Nanobody variants against a thioredoxin-like protein

The target is a thioredoxin-like fold domain-containing protein from Planctomycetota, possibly one domain of a longer chain.

Target sequence: MIIEIFGKQDCKLCESAKKKITHFLQKWDVKGNVQVVFRDMETEEGAAEGDFFDVFEIPSVLLKEDRDSVVARWDGQAPPSDELQRRLCA

Starting nanobody, numbered sequentially along the chain: QVQLQESGGGVVGPGGSLRLACAFSGRTFLIRGIAWFRQTPGEERDFVAAIRRFGGDPSYGDFVEGRFTITRDNAKNTVNLQMNFLKPEDTADYYCAARSLGGPAGEELYWGQGTQVTVSS

Every structure and binding effect described here comes from computation, not measurement.

Q: What does A50P/R99K do to the starting nanobody?

A: The variant ranks lower and is not kept. In the starting design, the binder's Ala50 in CDR2 rests against target Phe52, while Arg99 in CDR3 lies along target Phe52, Phe53 and Asp54, forming a salt bridge with the last. The variant has no reliable modelled placement. Lysine keeps the charge but lacks arginine's flat guanidinium group, and proline may distort its strand, so either could be responsible.

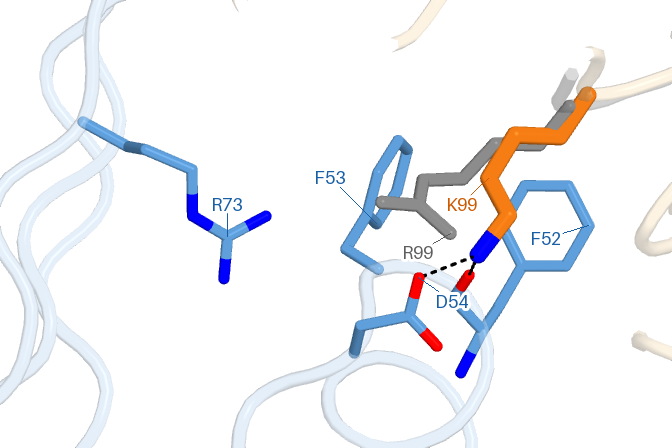
R99K beside target Phe52, Phe53, Asp54 and Arg73, with the old side chain gray, the new one orange and target residues blue. These views use one predicted model apiece and draw its polar contacts as dashes; the text follows the consensus of the predictions, so the two can differ.

Q: How does R32I/I34P in CDR1 fare?

A: Predicted affinity decreases sharply, and the starting design stays. The binder's Arg32 forms a salt bridge with target Asp54, which isoleucine cannot do. Ile34 only grazes target Phe52, but proline there removes a backbone NH and may disturb the fold. The resulting binding geometry is uncertain.

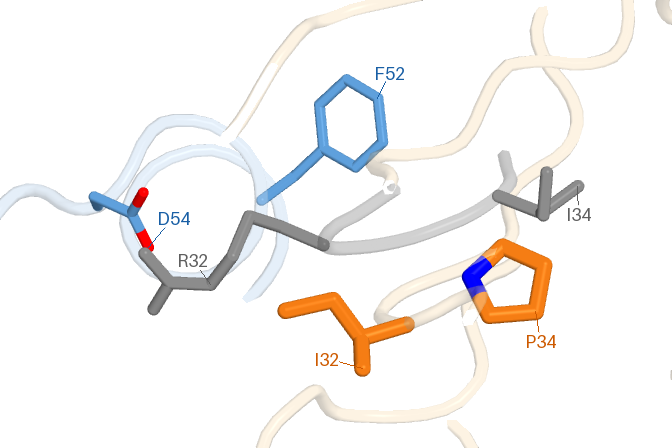
R32I/I34P with target Phe52 and Asp54.

Q: What about P104G/A105G/L109I in CDR3?

A: This variant ranks higher and becomes the best design so far. Like the leucine before it, the binder's Ile109 sits against target Phe52, Phe53 and Asp68, and it adds a backbone-to-backbone hydrogen bond with Asp68. Neither new glycine holds a lasting contact, so Ala105's contact with target Val71 is gone.

Elsewhere, the binder's Arg52 meets target Phe56, Asp62 meets target Glu44, and Arg99 hydrogen-bonds to the backbone of target Phe52. In exchange, the binder's Phe37 leaves target Phe52, Phe47 leaves target Glu49, and Arg45 loses its salt bridge to target Asp68. A more flexible loop may let the interface settle differently, though no single replacement can take the credit.

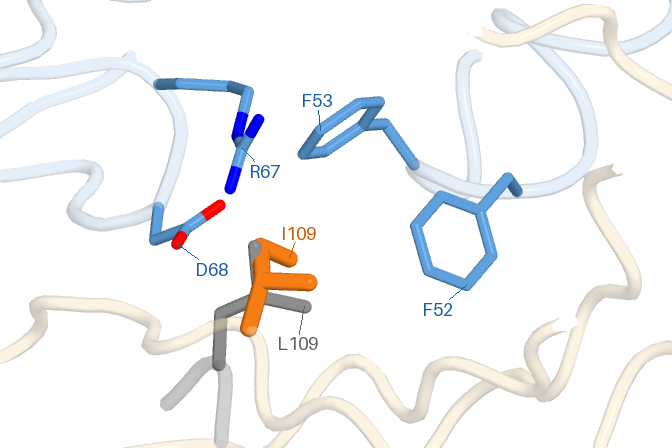
L109I with target Phe52, Phe53, Arg67 and Asp68.

Q: What follows from S59G/G106Y?

A: The pair is predicted to destabilize the complex and is dropped. The binder's Ser59 in CDR2 touches target Ala48 and hydrogen-bonds to target Asp51, whereas glycine has no hydroxyl and only brushes the surface. Tyr106 makes fuller contact with target Val71 than glycine does. The binder also shifts, regaining some starting contacts but losing the one between its Arg52 and target Phe56. The added tyrosine contact may not make up for these losses.

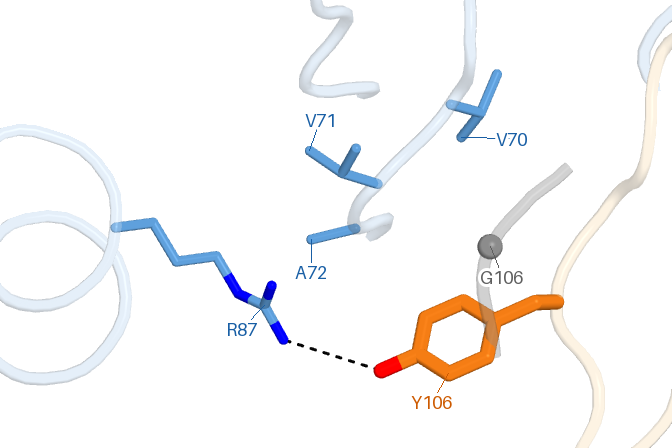
G106Y with target Val70, Val71, Ala72 and Arg87.

Q: How does G33Y/G106A/I109N compare?

A: It ranks far lower, with no dependable model of the complex, and is set aside. The binder's Gly33 lies just at the edge of target Phe52, and Gly106 skims target Val70 and Val71. Tyrosine may be too bulky at 33, while polar asparagine at 109 is probably a poor substitute for isoleucine against the target's phenylalanines.

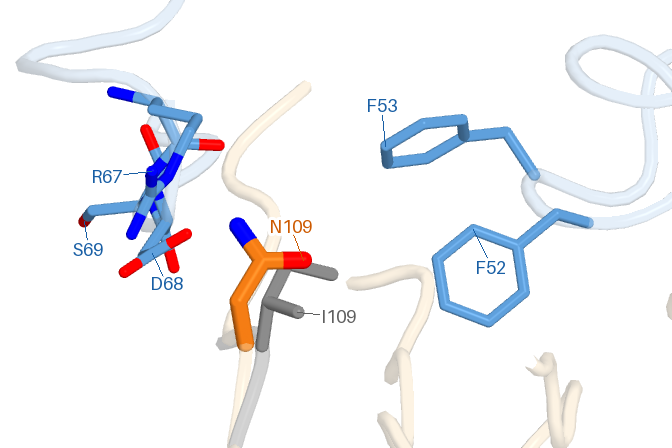
I109N, overlaid on the earlier design's pose, with target Phe52, Phe53, Arg67, Asp68 and Ser69.

Q: What happens with G106E/E108R?

A: Predicted affinity increases, and both replacements join the best design so far. The binder's Glu106 lies against target Val71, which glycine hardly reaches. Arg108 keeps the hydrogen bond that glutamate makes to target Ser69, though with less packing. Moving the negative charge away from the vicinity of target Asp68 may help, but the contacts change too little to explain the gain clearly.

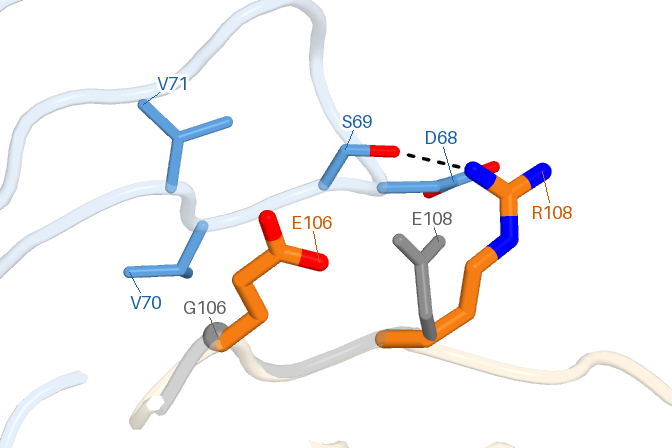
G106E/E108R with target Asp68, Ser69, Val70 and Val71.

Q: And L30S/G33N in CDR1?

A: These replacements are predicted to stabilize the complex, and both are carried forward. Where glycine offers almost nothing, the binder's Asn33 nestles against target Phe52 and hydrogen-bonds to both its backbone and target Asp54. A small, neutral amide suits this spot, since it can donate hydrogen bonds without bringing another negative charge. Binder position 30 has no lasting contact before or after, and Glu106 loses its contact with target Val71. Asn33 is the likelier source of the gain, although it is not tested alone.

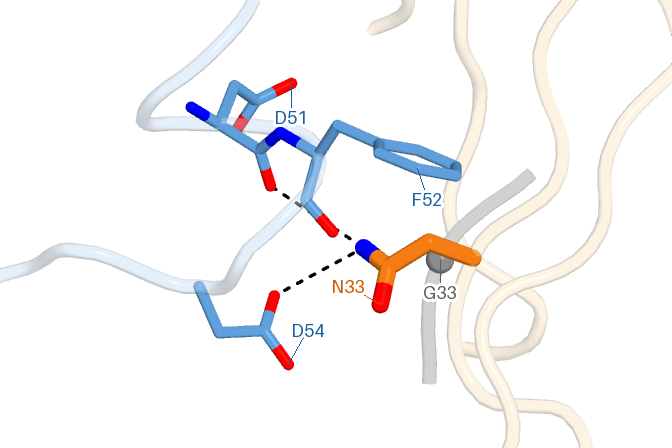
G33N with target Asp51, Phe52 and Asp54.

Q: What is the effect of N33D/R52H?

A: The variant ranks much lower and is discarded. Aspartate is close to the binder's Asn33 in shape, but it trades a hydrogen-bond donor for a negative charge beside target Asp54. Histidine is shorter than the binder's Arg52 and mostly neutral, so it is unlikely to keep the salt bridges to target Asp51 and Asp54. No trustworthy pose emerges, plausibly because both changes work against this acidic patch.

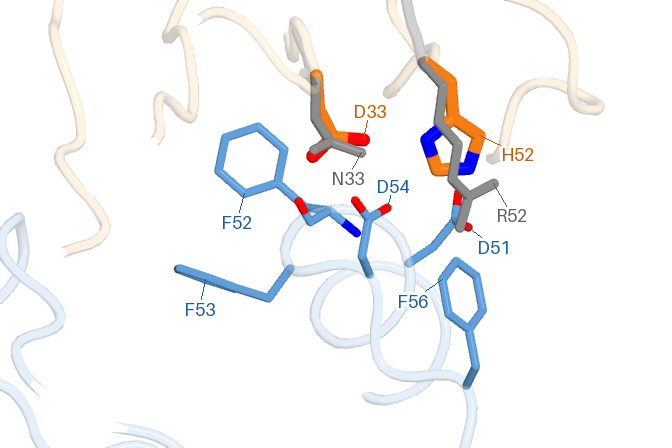
N33D/R52H, overlaid on the earlier design's pose, with target Asp51, Phe52, Phe53, Asp54 and Phe56.

Q: Where does S59V/A98P land?

A: It ranks far below the best design so far, which stays in place. Valine cannot reproduce the hydrogen bond from the binder's Ser59 to target Asp51. Ala98 has only a glancing contact with target Phe52, but proline there could bend the base of CDR3, next to Arg99. The modelled placement is too uncertain to show which matters more.

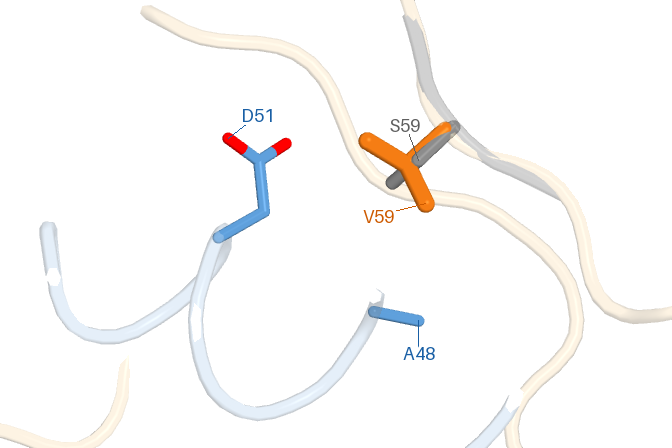
S59V, overlaid on the earlier design's pose, with target Ala48 and Asp51.

Q: What does I34M/R53W/P58A change?

A: Predicted affinity decreases, so none of the three is kept. The binder's Met34 just brushes target Phe52, as isoleucine does, and CDR2 positions 53 and 58 make no stable contact in either form. However, the neighbouring Ser59 loses its hydrogen bond to target Asp51. The effect is probably indirect, perhaps because Pro58 helps hold that serine in position.

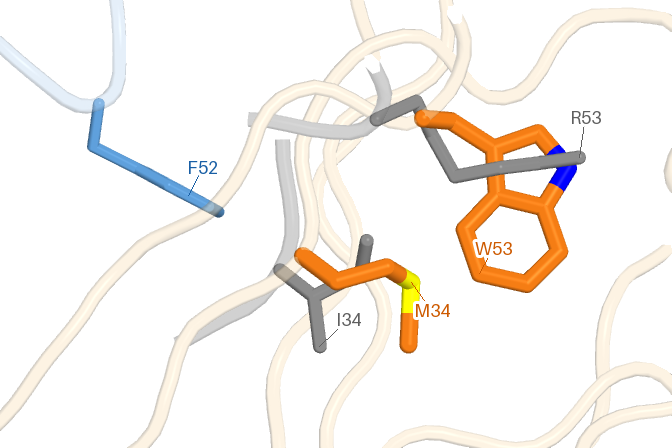
I34M/R53W with target Phe52.

Q: How does the design respond to A35L/S59G?

A: The pair is predicted to destabilize the complex greatly and is not adopted. The binder's Ala35 fits against target Phe52, where leucine may crowd the ring, and Gly59 again removes the hydroxyl that bonds to target Asp51. The earlier variant with Gly59 keeps a defined pose and this one does not, which casts suspicion on Leu35, although their other residues also differ.

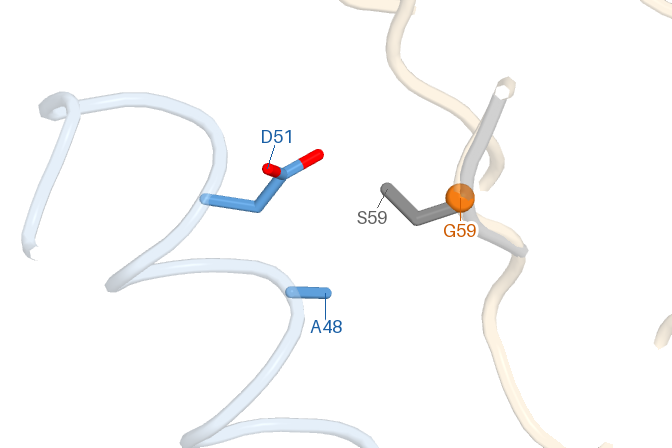
S59G, overlaid on the earlier design's pose, with target Ala48 and Asp51.

Q: What comes of N33E/I34S/E107S?

A: Predicted affinity decreases steeply, leaving the best design so far unchanged. The binder's Glu107 lies against target Val70, pairs with its backbone and forms a salt bridge with target Arg73. Serine could keep the backbone bond but not the charge pairing. Glu33 would bring an acid close to target Asp54, and Ser34 may weaken the nanobody's core. These remain inferences, as the complex cannot be modelled reliably.

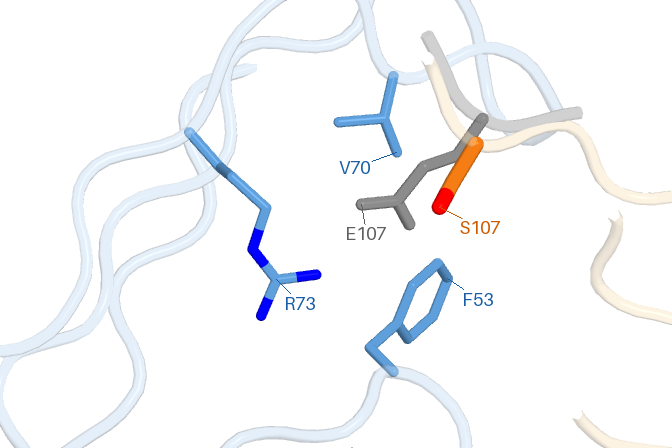
E107S, overlaid on the earlier design's pose, with target Phe53, Val70 and Arg73.

Q: How does N33F/R108A/I109L turn out?

A: It ranks far lower, without a well-defined pose, and is left behind. Phenylalanine adds bulk and cannot make the side-chain hydrogen bonds of the binder's Asn33. By this stage Arg108 only skims target Asp68 and Ser69, and leucine at 109 already fits against the target's phenylalanines in the starting design. That makes Phe33 the leading suspect, though the others may contribute.

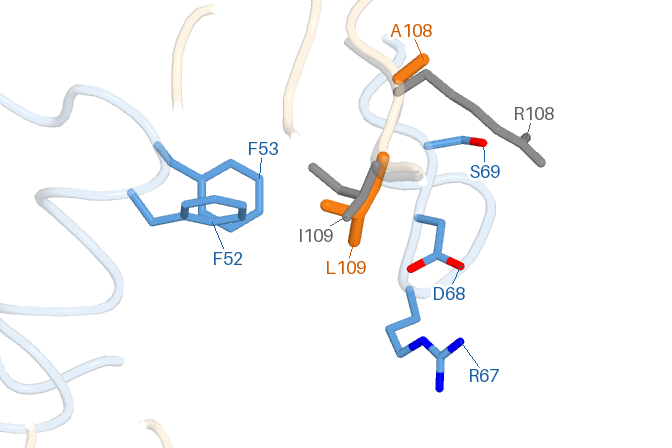
R108A/I109L, overlaid on the earlier design's pose, with target Phe52, Phe53, Arg67, Asp68 and Ser69.

Q: What does N33Y/A97V/R99W bring?

A: A large decrease in predicted affinity follows, and the variant is rejected. The binder's Asn33 and Arg99 both bond to target Asp54 and the backbone of target Phe52. Large rings would probably disrupt that network, and tryptophan cannot form the salt bridge. Valine also adds bulk where Ala97 lightly touches target Phe52. The new contacts cannot be assigned with confidence.

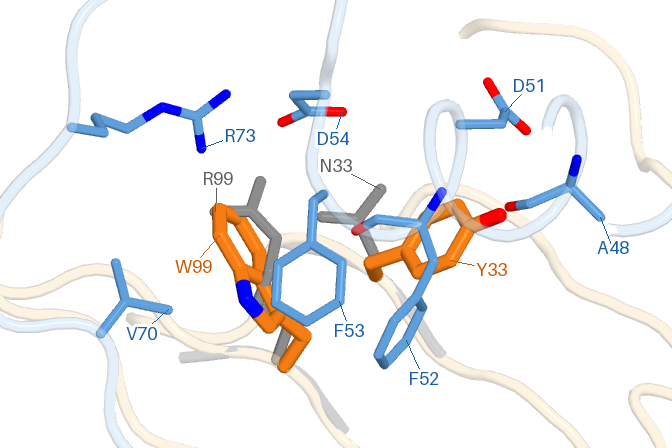
N33Y/R99W, overlaid on the earlier design's pose, with target residues including Asp51, Phe52, Phe53, Asp54 and Arg73.

Q: What is the result of R52S/S59N in CDR2?

A: The variant ranks lower and is not carried forward. The binder's Arg52 forms salt bridges with target Asp51 and Asp54 and leans on target Phe56, whereas serine holds no lasting contact. Asn59 touches target Ala48 but lacks the hydrogen bond from Ser59 to target Asp51. Both positions thus let go of the same aspartate, a likely reason for the decline.

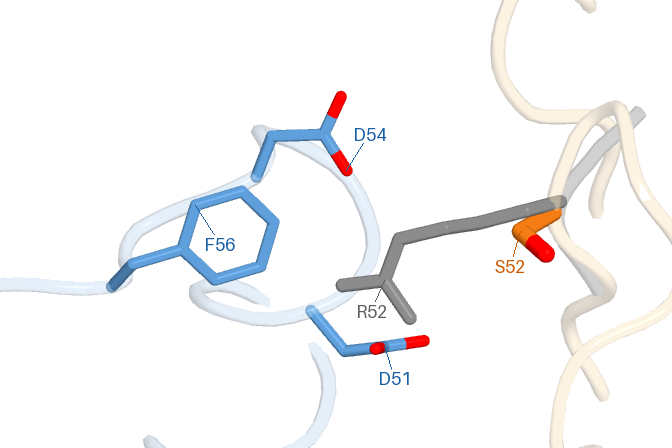
R52S with target Asp51, Asp54 and Phe56.

Q: What happens with E107V/I109T?

A: This combination is predicted to destabilize the complex severely, and it is not kept. Valine cannot replace the salt bridge from the binder's Glu107 to target Arg73. Threonine is branched like Ile109 but smaller and more polar, so it probably covers target Phe52 and Phe53 less well. The binder's placement is again unresolved.

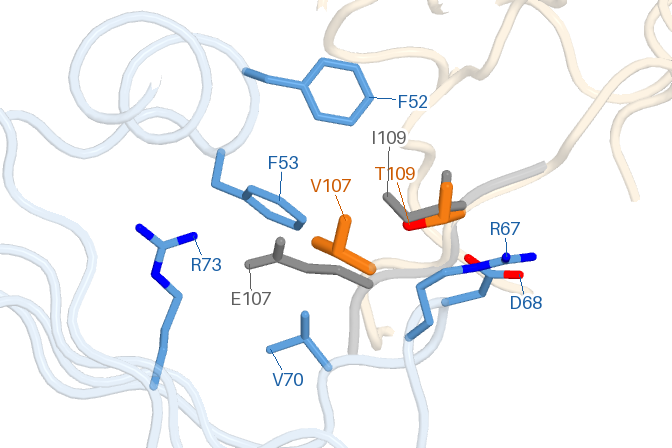
E107V/I109T, overlaid on the earlier design's pose, with target Phe52, Phe53, Arg67, Asp68, Val70 and Arg73.

Q: Which design ranks highest overall?

A: It is the one carrying L30S/G33N/P104G/A105G/G106E/E108R/L109I, which ranks far higher than the starting nanobody and has a confidently modelled interface.

Final sequence: QVQLQESGGGVVGPGGSLRLACAFSGRTFSIRNIAWFRQTPGEERDFVAAIRRFGGDPSYGDFVEGRFTITRDNAKNTVNLQMNFLKPEDTADYYCAARSLGGGGEERIYWGQGTQVTVSS

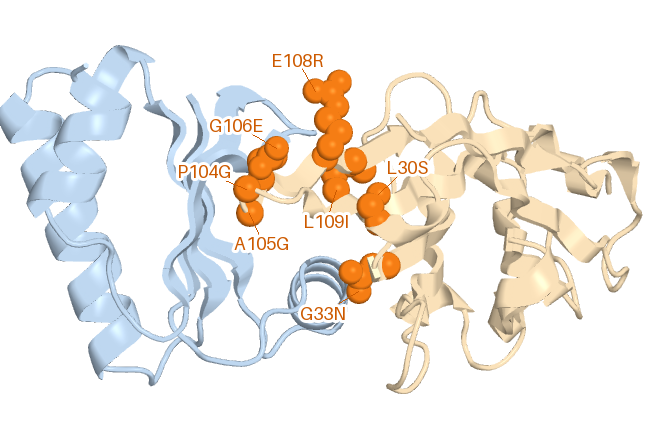
The whole final complex, with the target pale blue, the binder pale orange and side chains that differ from the start as orange spheres.

Q: What does this target want from a binder?

A: The predictions favor close cover of target Phe52 and Phe53, with polar partners for the charges around them. On the binder, that means a small alanine at 35, a hydrophobic side chain such as isoleucine at 109, and arginine at 99 to lie along the rings and reach target Asp54. The target's Asp51 and Asp54 suit positive charges and hydrogen-bond donors, supplied by the binder's Arg52, Asn33 and Ser59. Target Arg73 suits the binder's Glu107, and binder positions 107 and 109 also pair through their backbones with target Val70 and Asp68.

The predictions disfavor acids or aromatic rings at binder position 33, extra bulk at 35, polar residues at 109, and new prolines at 34, 50 or 98. They also disfavor giving up Arg52, Ser59, Arg99 or Glu107. Because every variant combines replacements, these preferences are inferred from patterns rather than shown one residue at a time.